Designing a minibinder against a Kibdelosporangium anti-sigma factor antagonist

A methionine in a loop is the landmark of this site on the target, an anti-sigma factor antagonist from Kibdelosporangium. Around it lie a phenylalanine, acidic loop residues and a largely hydrophobic helical surface. All structures and binding effects here come from computation, not from measurements at the bench.

Target sequence: MSIVSEGDGTSASKAATGTERSTSVLSFQGEVDMVSGEHFATHLHAALTTGVELLVIDMLRVDFLGSAGLAALVRFHTEAARRGIDVRLVCGRAARRTIELTGLADRFTPADTLSAALGPGRAQDPPHSAQ

Starting binder, 81 residues: MKKKARIYINDAAKDKPISEDIIEKYRLVPDPSRPRIYIFPFDSDDPDDEKLLKEVLQELLDRVLKYGDLYDFKFYIEDED

Co-folded model of the target and the binder:
């Protein structure tokens, strides 16, 4: 289990959208549980003080997301909204399933790819129910 | 598809367990071989089963948001064999 550091996403966001918006990408991997949940929360909240307009939380390589991680995400998302910072999650199968089963998918609307999260906004086609 | 949720509840409250009323309300069944593990079987193709599982997990999460220093849970979805 490990938590990795923040990366600057401004150039990637500009390349994807054609517009400049200050962007940070925080990438995490492994397991977010009670042991690692405090470090997860600390990194999330520290990123809110960097002055970016868009904050992308890359959880593609998170293979387990416990309740401590979920609680950290909820508190983080609430604080980001209070500060007017756009937050987008990128989830692989494990983190996405956890977010869906805890009823948080509507709140977080997790993207499948980093490219989708860096885009100009979400065109929300329902992934399954539209058909 | 027949699945089960294994819900590990770590409840460090010294007097009354924080999760006790949720366990009673939803009649969560303890795993006799593993302390603090509860089994919730469900059919992932049955929306009523999945809705009930979501209700359980949402209530457990709400308690983490309120009592996170004393209480945690994690869960794992297991496919049927």
């Amino acid at each position: 289990m490990s938590i990795v550091s923040e990366g600057d996403g401004t150039s990637a966001s500009k390349a994807a959208t054609g517009t400049e918006r200050s962007t940070s990408v925080l990438s995490f991997q492994g397991e977010v549980d009670m042991v690692s949940g405090e470090h997860f929360a600390t990194h999330l909240h520290a990123a809110l003080t960097t002055g970016v307009e868009l904050l992308v939380i890359d959880m593609l390589r998170v293979d387990f997301l416990g309740s401590a991680g979920l609680a950290a995400l909820v508190r983080f998302h609430t604080e980001a909204a209070r500060r007017g910072i756009d937050v987008r999650l990128v989830c692989g199968r494990a983190a996405r399933r956890t977010i869906e089963l805890t009823g948080l998918a509507d709140r977080f609307t997790p993207a499948d790819t980093l490219s989708a999260a860096l885009g100009p906004g979400r065109a929300q086609d329902p992934p399954h129910s539209a058909q | 598809m027949k699945k089960k949720a294994r819900i590990y509840i770590n409840d460090a409250a010294k007097d009354k367990p924080i999760s006790e009323d949720i366990i009673e309300k939803y009649r969560l069944v303890p795993d006799p071989s593993r302390p603090r593990i509860y089994i919730f079987p469900f059919d992932s193709d049955d929306p009523d089963d999945e809705k009930l599982l979501k209700e359980v997990l949402q209530e457990l999460l709400d308690r983490v948001l309120k009592y996170g220093d004393l209480y945690d849970f994690k869960f794992y979805i297991e496919d049927e064999d």

The binder starts with its second helix against the target's helical residues, including A71, V74, L101, T102 and L104. Its third strand runs past the target's M34, F64 and S67. Each candidate is made from the incumbent, the best design so far, and compared with it.

1. Y76R changes a tyrosine in the binder's third strand that has no consistent contact with the target. The mutation is computed to be favorable, and the candidate becomes the incumbent. The arginine only grazes the target's F64, while binder E50 loses its packing against target L101. These contacts hardly explain the gain, though a positive charge may suit the target's acidic loop.

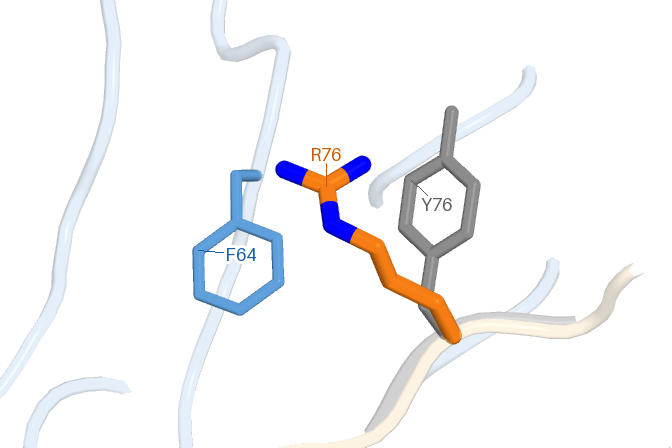
Y76R beside target F64, with the old side chain in gray, the new one in orange and the target in blue. Dashes in these pictures mark polar contacts in a single prediction; the text follows the consensus of the predictions, so the two can differ.

2. D72L and K74E come together in the third strand, where D72 touches the target's M34 and K74 rests against its F64. The pair is expected to help, and both mutations are carried forward. L72 contacts target M34, S67 and A68. E74 keeps the F64 contact, touches M34 and hydrogen-bonds to its backbone, despite approaching the like charge of target D33. Binder Y8 also reaches M34, and binder V64 gains a backbone hydrogen bond with target R75. Better nonpolar cover for the methionine and the new bond to its loop are both plausible causes, but this candidate cannot separate them.

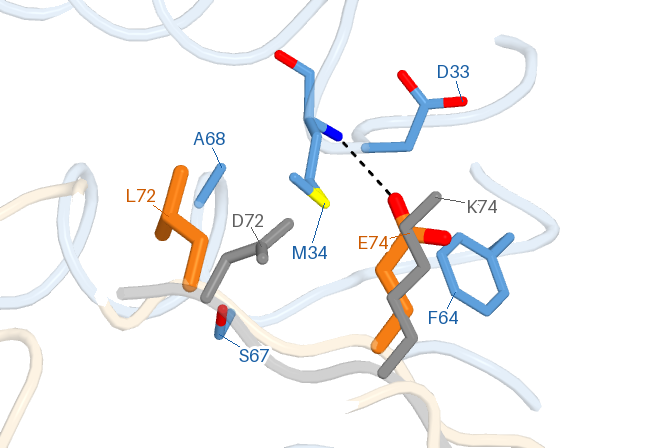
D72L and K74E with target D33, M34, F64, S67 and A68.

3. N10Y replaces an asparagine in the binder's first strand that lies against target M34. This candidate is superior by the score and takes over as the incumbent. The tyrosine meets the same methionine, probably offering a broader surface, since aromatic rings pair well with sulfur-containing side chains. Elsewhere, binder V64 takes up a contact with target S67 as L72 gives one up, and binder L65 regains a backbone hydrogen bond with target R75.

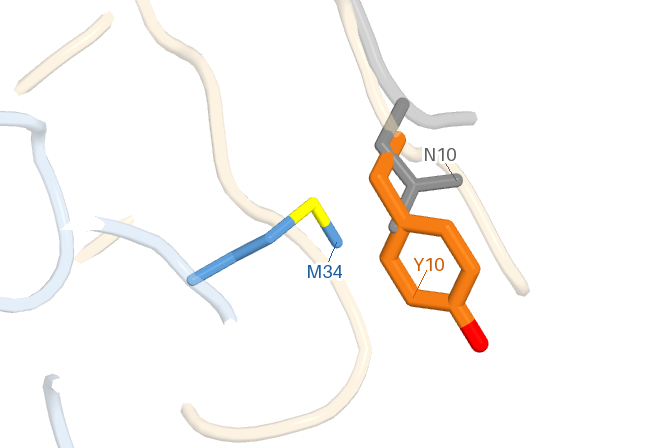
N10Y next to target M34.

4. S19V and S44D alter two binder loop serines, neither in regular contact with the target. Together they are predicted to be harmful, so both serines stay. The new residues do not engage the target either, but contacts fade between binder V64 and target S67 and between binder E74 and target D33. An indirect effect on the binder's shape is possible, and neither mutation can be singled out.

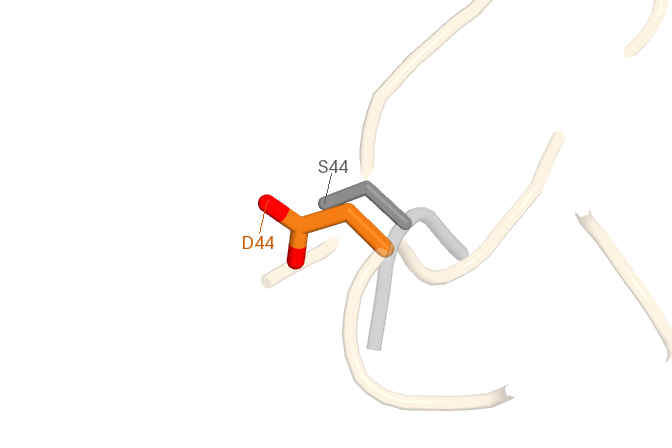
S44D, with no target residue near enough to be drawn.

5. L65F enlarges a leucine in the binder's second helix that sits against target A71 and V74 and makes a backbone hydrogen bond with target R75. The change is computed to be unfavorable and is dropped. The phenylalanine touches all three residues, but the hydrogen bond is gone, as is the contact between binder V64 and target S67. A rigid ring may fit this patch less comfortably than leucine and nudge the helix out of place.

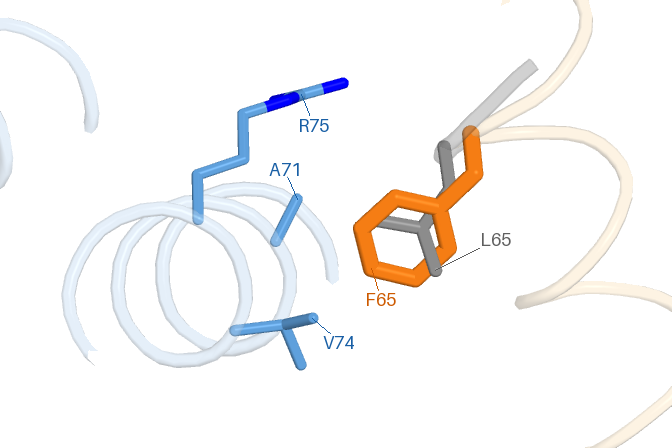
L65F with target A71, V74 and R75.

6. V64F and L65Y put neighboring aromatics on that helix, replacing the valine against target S67 and the leucine against target A71, V74 and R75. The candidate is far inferior by the score, and the incumbent stands. No reliable placement on the target emerges, so the new contacts cannot be read. Crowding is a reasonable guess given L65F, although the damage could come from either ring or both.

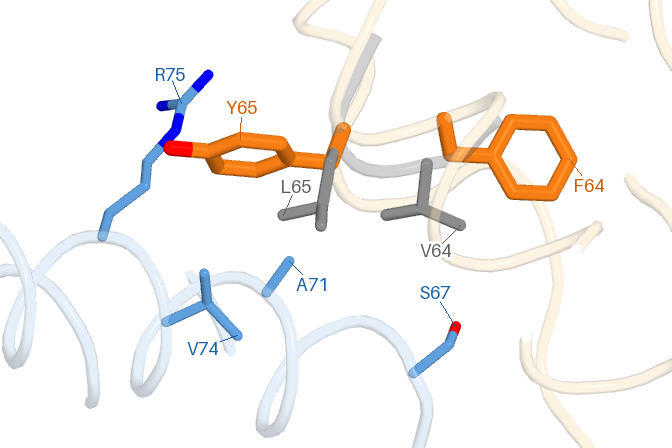
V64F and L65Y shown with target S67, A71, V74 and R75.

7. D46S removes a negative charge from a binder loop position with no lasting target contact. It is predicted to be harmless but brings no clear gain, and is not kept. The serine stays clear of the target too. Binder L65 loses its backbone hydrogen bond with target R75, and binder F75 its contact with target T102, which suggests that not every lost contact carries a cost.

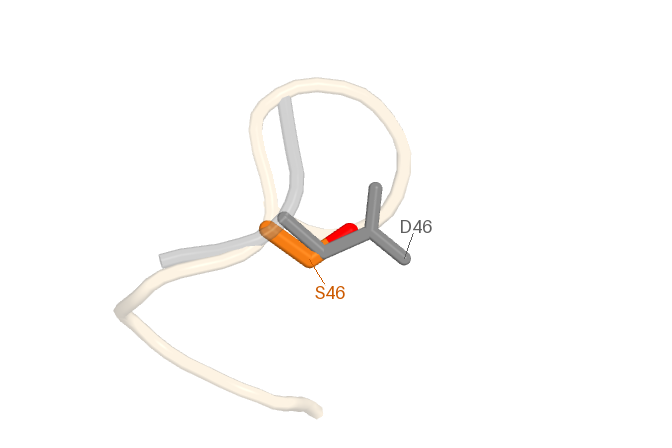
D46S, with no target residue within drawing range.

8. D21A changes an aspartate in the binder's first helix that does not engage the target. The mutation is expected to hurt, so D21 remains. Alanine makes no regular target contact either, and the interface offers no explanation. The aspartate might support the binder's own fold or charge balance.

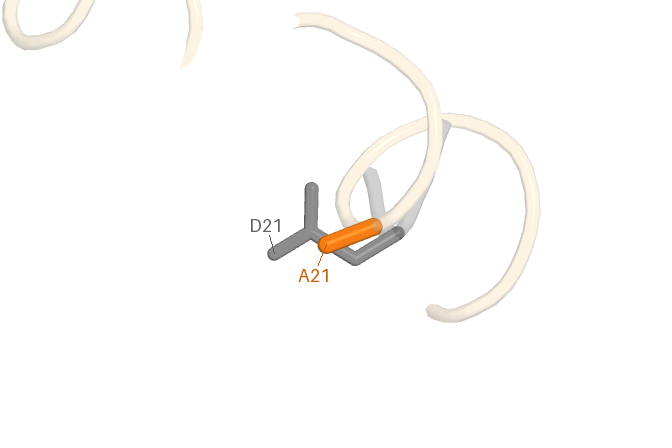
D21A, with no target residue close enough to show.

9. D81N swaps acid for amide at the binder's C-terminal residue, which has no settled contact with the target. The result is about level by the score, leaving the incumbent in place. The asparagine also finds no partner, so this side-chain charge seems to matter little.

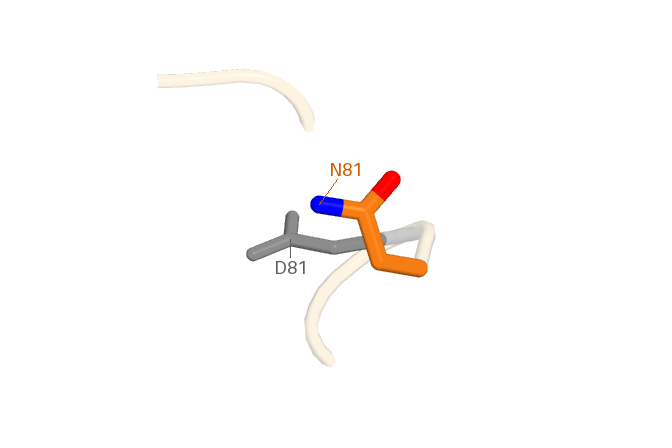
D81N, without any target residue near enough to appear.

10. K54L replaces a lysine in the binder's second helix that leans on target L101. The computed effect is strongly unfavorable, and the lysine is retained. Leucine touches both L101 and T102 of the target, so the contacts alone do not account for the penalty. Lysine may suit this spot because its flexible carbon chain can cover L101 while its charged tip stays in water, in the neighborhood of the target's acidic E100.

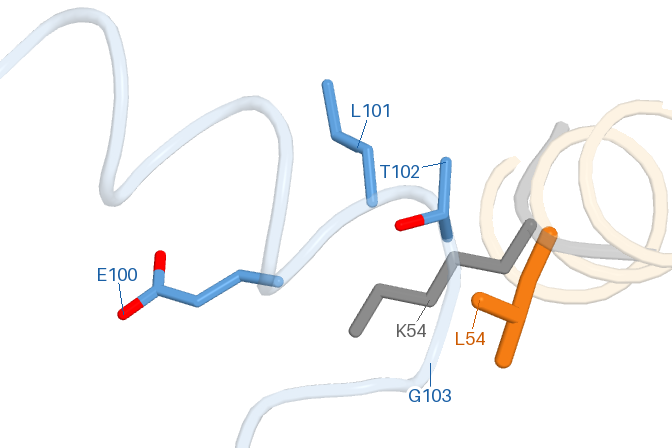
K54L with target E100, L101, T102 and G103.

11. F73Q changes a third-strand phenylalanine that lies against target S67 and hydrogen-bonds to it, including a backbone-to-backbone bond. This is predicted to be very harmful and is not adopted. The binder shifts on the target, leaving the glutamine only brushing target F64. Binder L72 leaves target M34 and A68, while the second helix makes new contacts with target A71 and R75. Glutamine has the same backbone bonding groups, so the ring probably matters by holding the strand where those bonds can form.

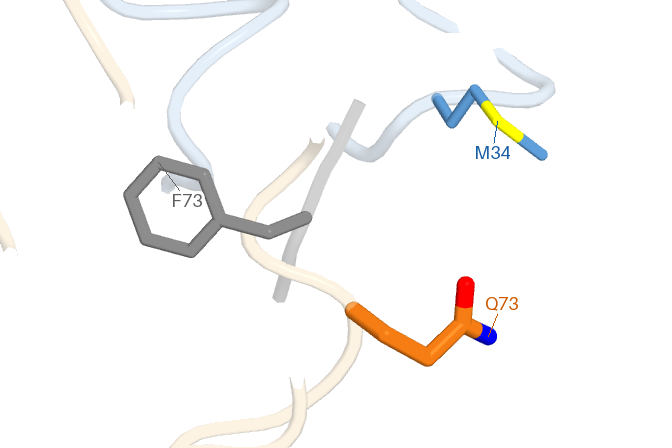
F73Q near target M34, with the old binder superimposed on the new pose.

12. V64I and L72F enlarge two binder residues, the helix valine touching target S67 and the strand leucine touching target M34 and A68. The combination is expected to hurt badly, and neither mutation goes forward. I64 keeps S67 and adds a backbone hydrogen bond with target R75, but F72 holds only M34. Binder Y10 loses M34, L61 loses target L104, and F73 loses its backbone-to-backbone bond with S67. Extra bulk may be levering the strand away, though the blame cannot be assigned to one position.

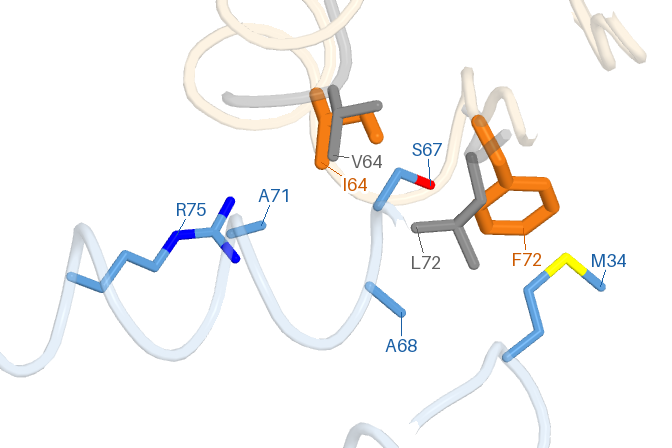
V64I and L72F with target M34, S67, A68, A71 and R75.

13. E50N and L72I change a second-helix glutamate that just skims target L101 and, again, the leucine on target M34 and A68. By the score this candidate is much inferior, so the incumbent is unchanged. N50 has no consistent target contact, and I72 keeps M34 but misses A68. The helix gains contacts with target A71, T102 and G103 while losing S67 and L104, and binder Y10 comes off M34. Both replacements for L72 coincide with losing A68 and the Y10 contact, hinting that leucine's shape matters, but each comes with a second mutation.

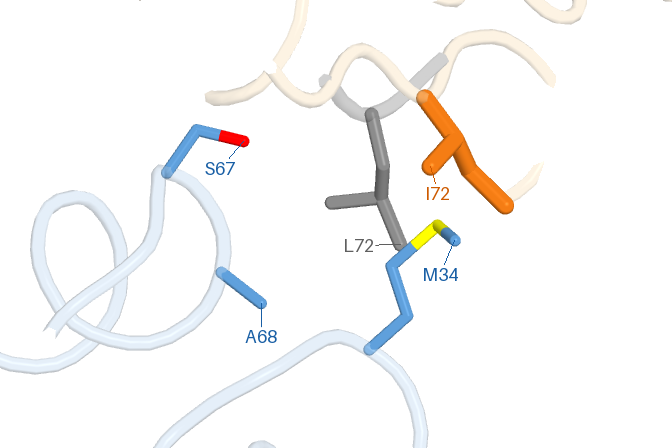
L72I with target M34, S67 and A68.

14. L57M alters a leucine in the binder's second helix that nestles against target L101. The prediction is that it is harmful, and L57 stays. Methionine contacts target T102 instead, while binder F75 loses T102 and binder I77 loses L101. The longer, unbranched side chain appears to disturb the cluster that the helix and strand form around these target residues.

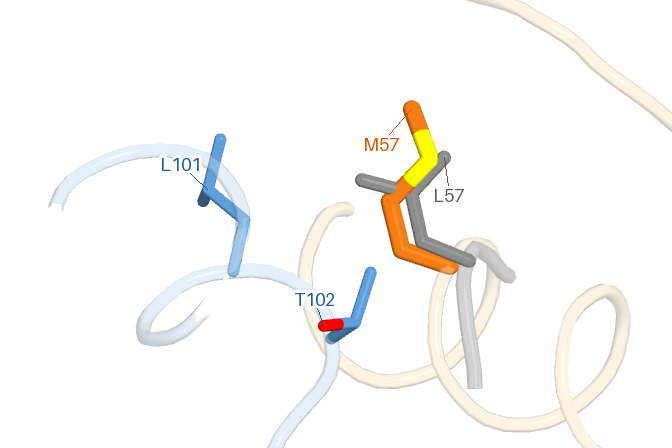
L57M beside target L101 and T102.

15. F73L and F75L shrink two phenylalanines in the third strand, the first lying against and hydrogen-bonded to target S67, the second covering target T98, L101 and T102. The pair is computed to be highly unfavorable and is discarded. The binder has no trustworthy modelled position, so neither leucine can be assigned contacts. Hydrophobicity alone seems insufficient for this pair of positions. The result agrees with F73Q, but leaves the separate importance of F75 open.

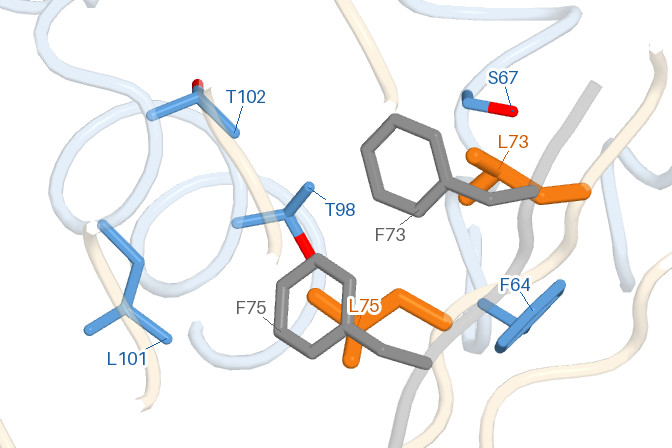
F73L and F75L shown with target F64, S67, T98, L101 and T102.

16. E74L replaces the third-strand glutamate that touches target D33, M34 and F64 and hydrogen-bonds to the M34 backbone, with its charge close to that of D33. The mutation is expected to hurt a great deal, so E74 is kept. Leucine makes only glancing contact with target G66 and S67, and binder R76 loses the salt bridge it has with target E31 in the incumbent. The glutamate's backbone partner probably anchors this part of the strand, which would outweigh any repulsion from D33.

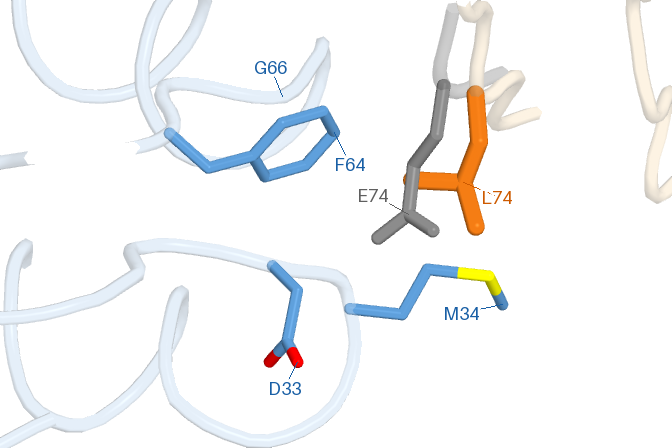
E74L with target D33, M34, F64 and G66.

17. R76K exchanges one positive side chain for another where the binder's arginine forms a salt bridge with target E31 and lies against target F64. The change is predicted to be roughly neutral, and the incumbent keeps its arginine. Lysine retains the F64 contact without the salt bridge. That particular bridge therefore looks dispensable, and a long, positive side chain beside F64 may be enough.

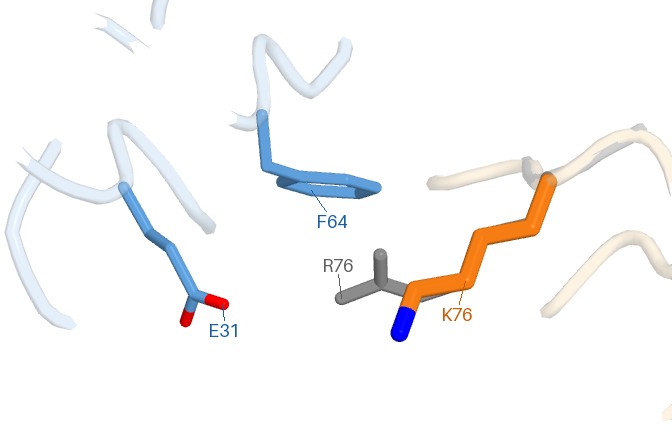
R76K with target E31 and F64.

The best design overall is candidate 3, which carries N10Y, D72L, K74E and Y76R. It is far superior to the start by the score, and its interface is predicted with confidence.

Final sequence: MKKKARIYIYDAAKDKPISEDIIEKYRLVPDPSRPRIYIFPFDSDDPDDEKLLKEVLQELLDRVLKYGDLYLFEFRIEDED

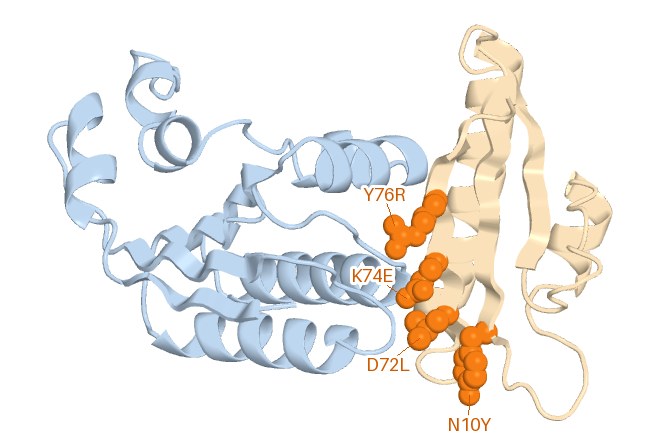
The final complex, with the target in pale blue, the binder in pale orange and the side chains that differ from the start as orange spheres.

For this target, the predictions favor surrounding M34 with an aromatic residue at binder position 10 and a leucine at 72, although the leucine is never tested alone. Along the third strand they favor a glutamate at 74 to bond with the M34 backbone, a phenylalanine at 73 to hold the strand against target S67, and arginine or lysine at 76 beside target F64. Binder F75 and I77 complete the modelled cover over the target's T98, L101 and T102 patch.

On the second helix, the predictions favor keeping lysine at 54 and leucine at 57 against target L101, with moderately sized aliphatic residues further along: L61 against target L70 and L104, V64 against S67, and L65 against A71 and V74. They argue against aromatic bulk at the 64 and 65 end of the helix, against shrinking both strand phenylalanines, and against trading K54 or E74 for leucine just to make the interface more hydrophobic. Positions away from the target deserve care too, since mutations there are computed to be neutral at best.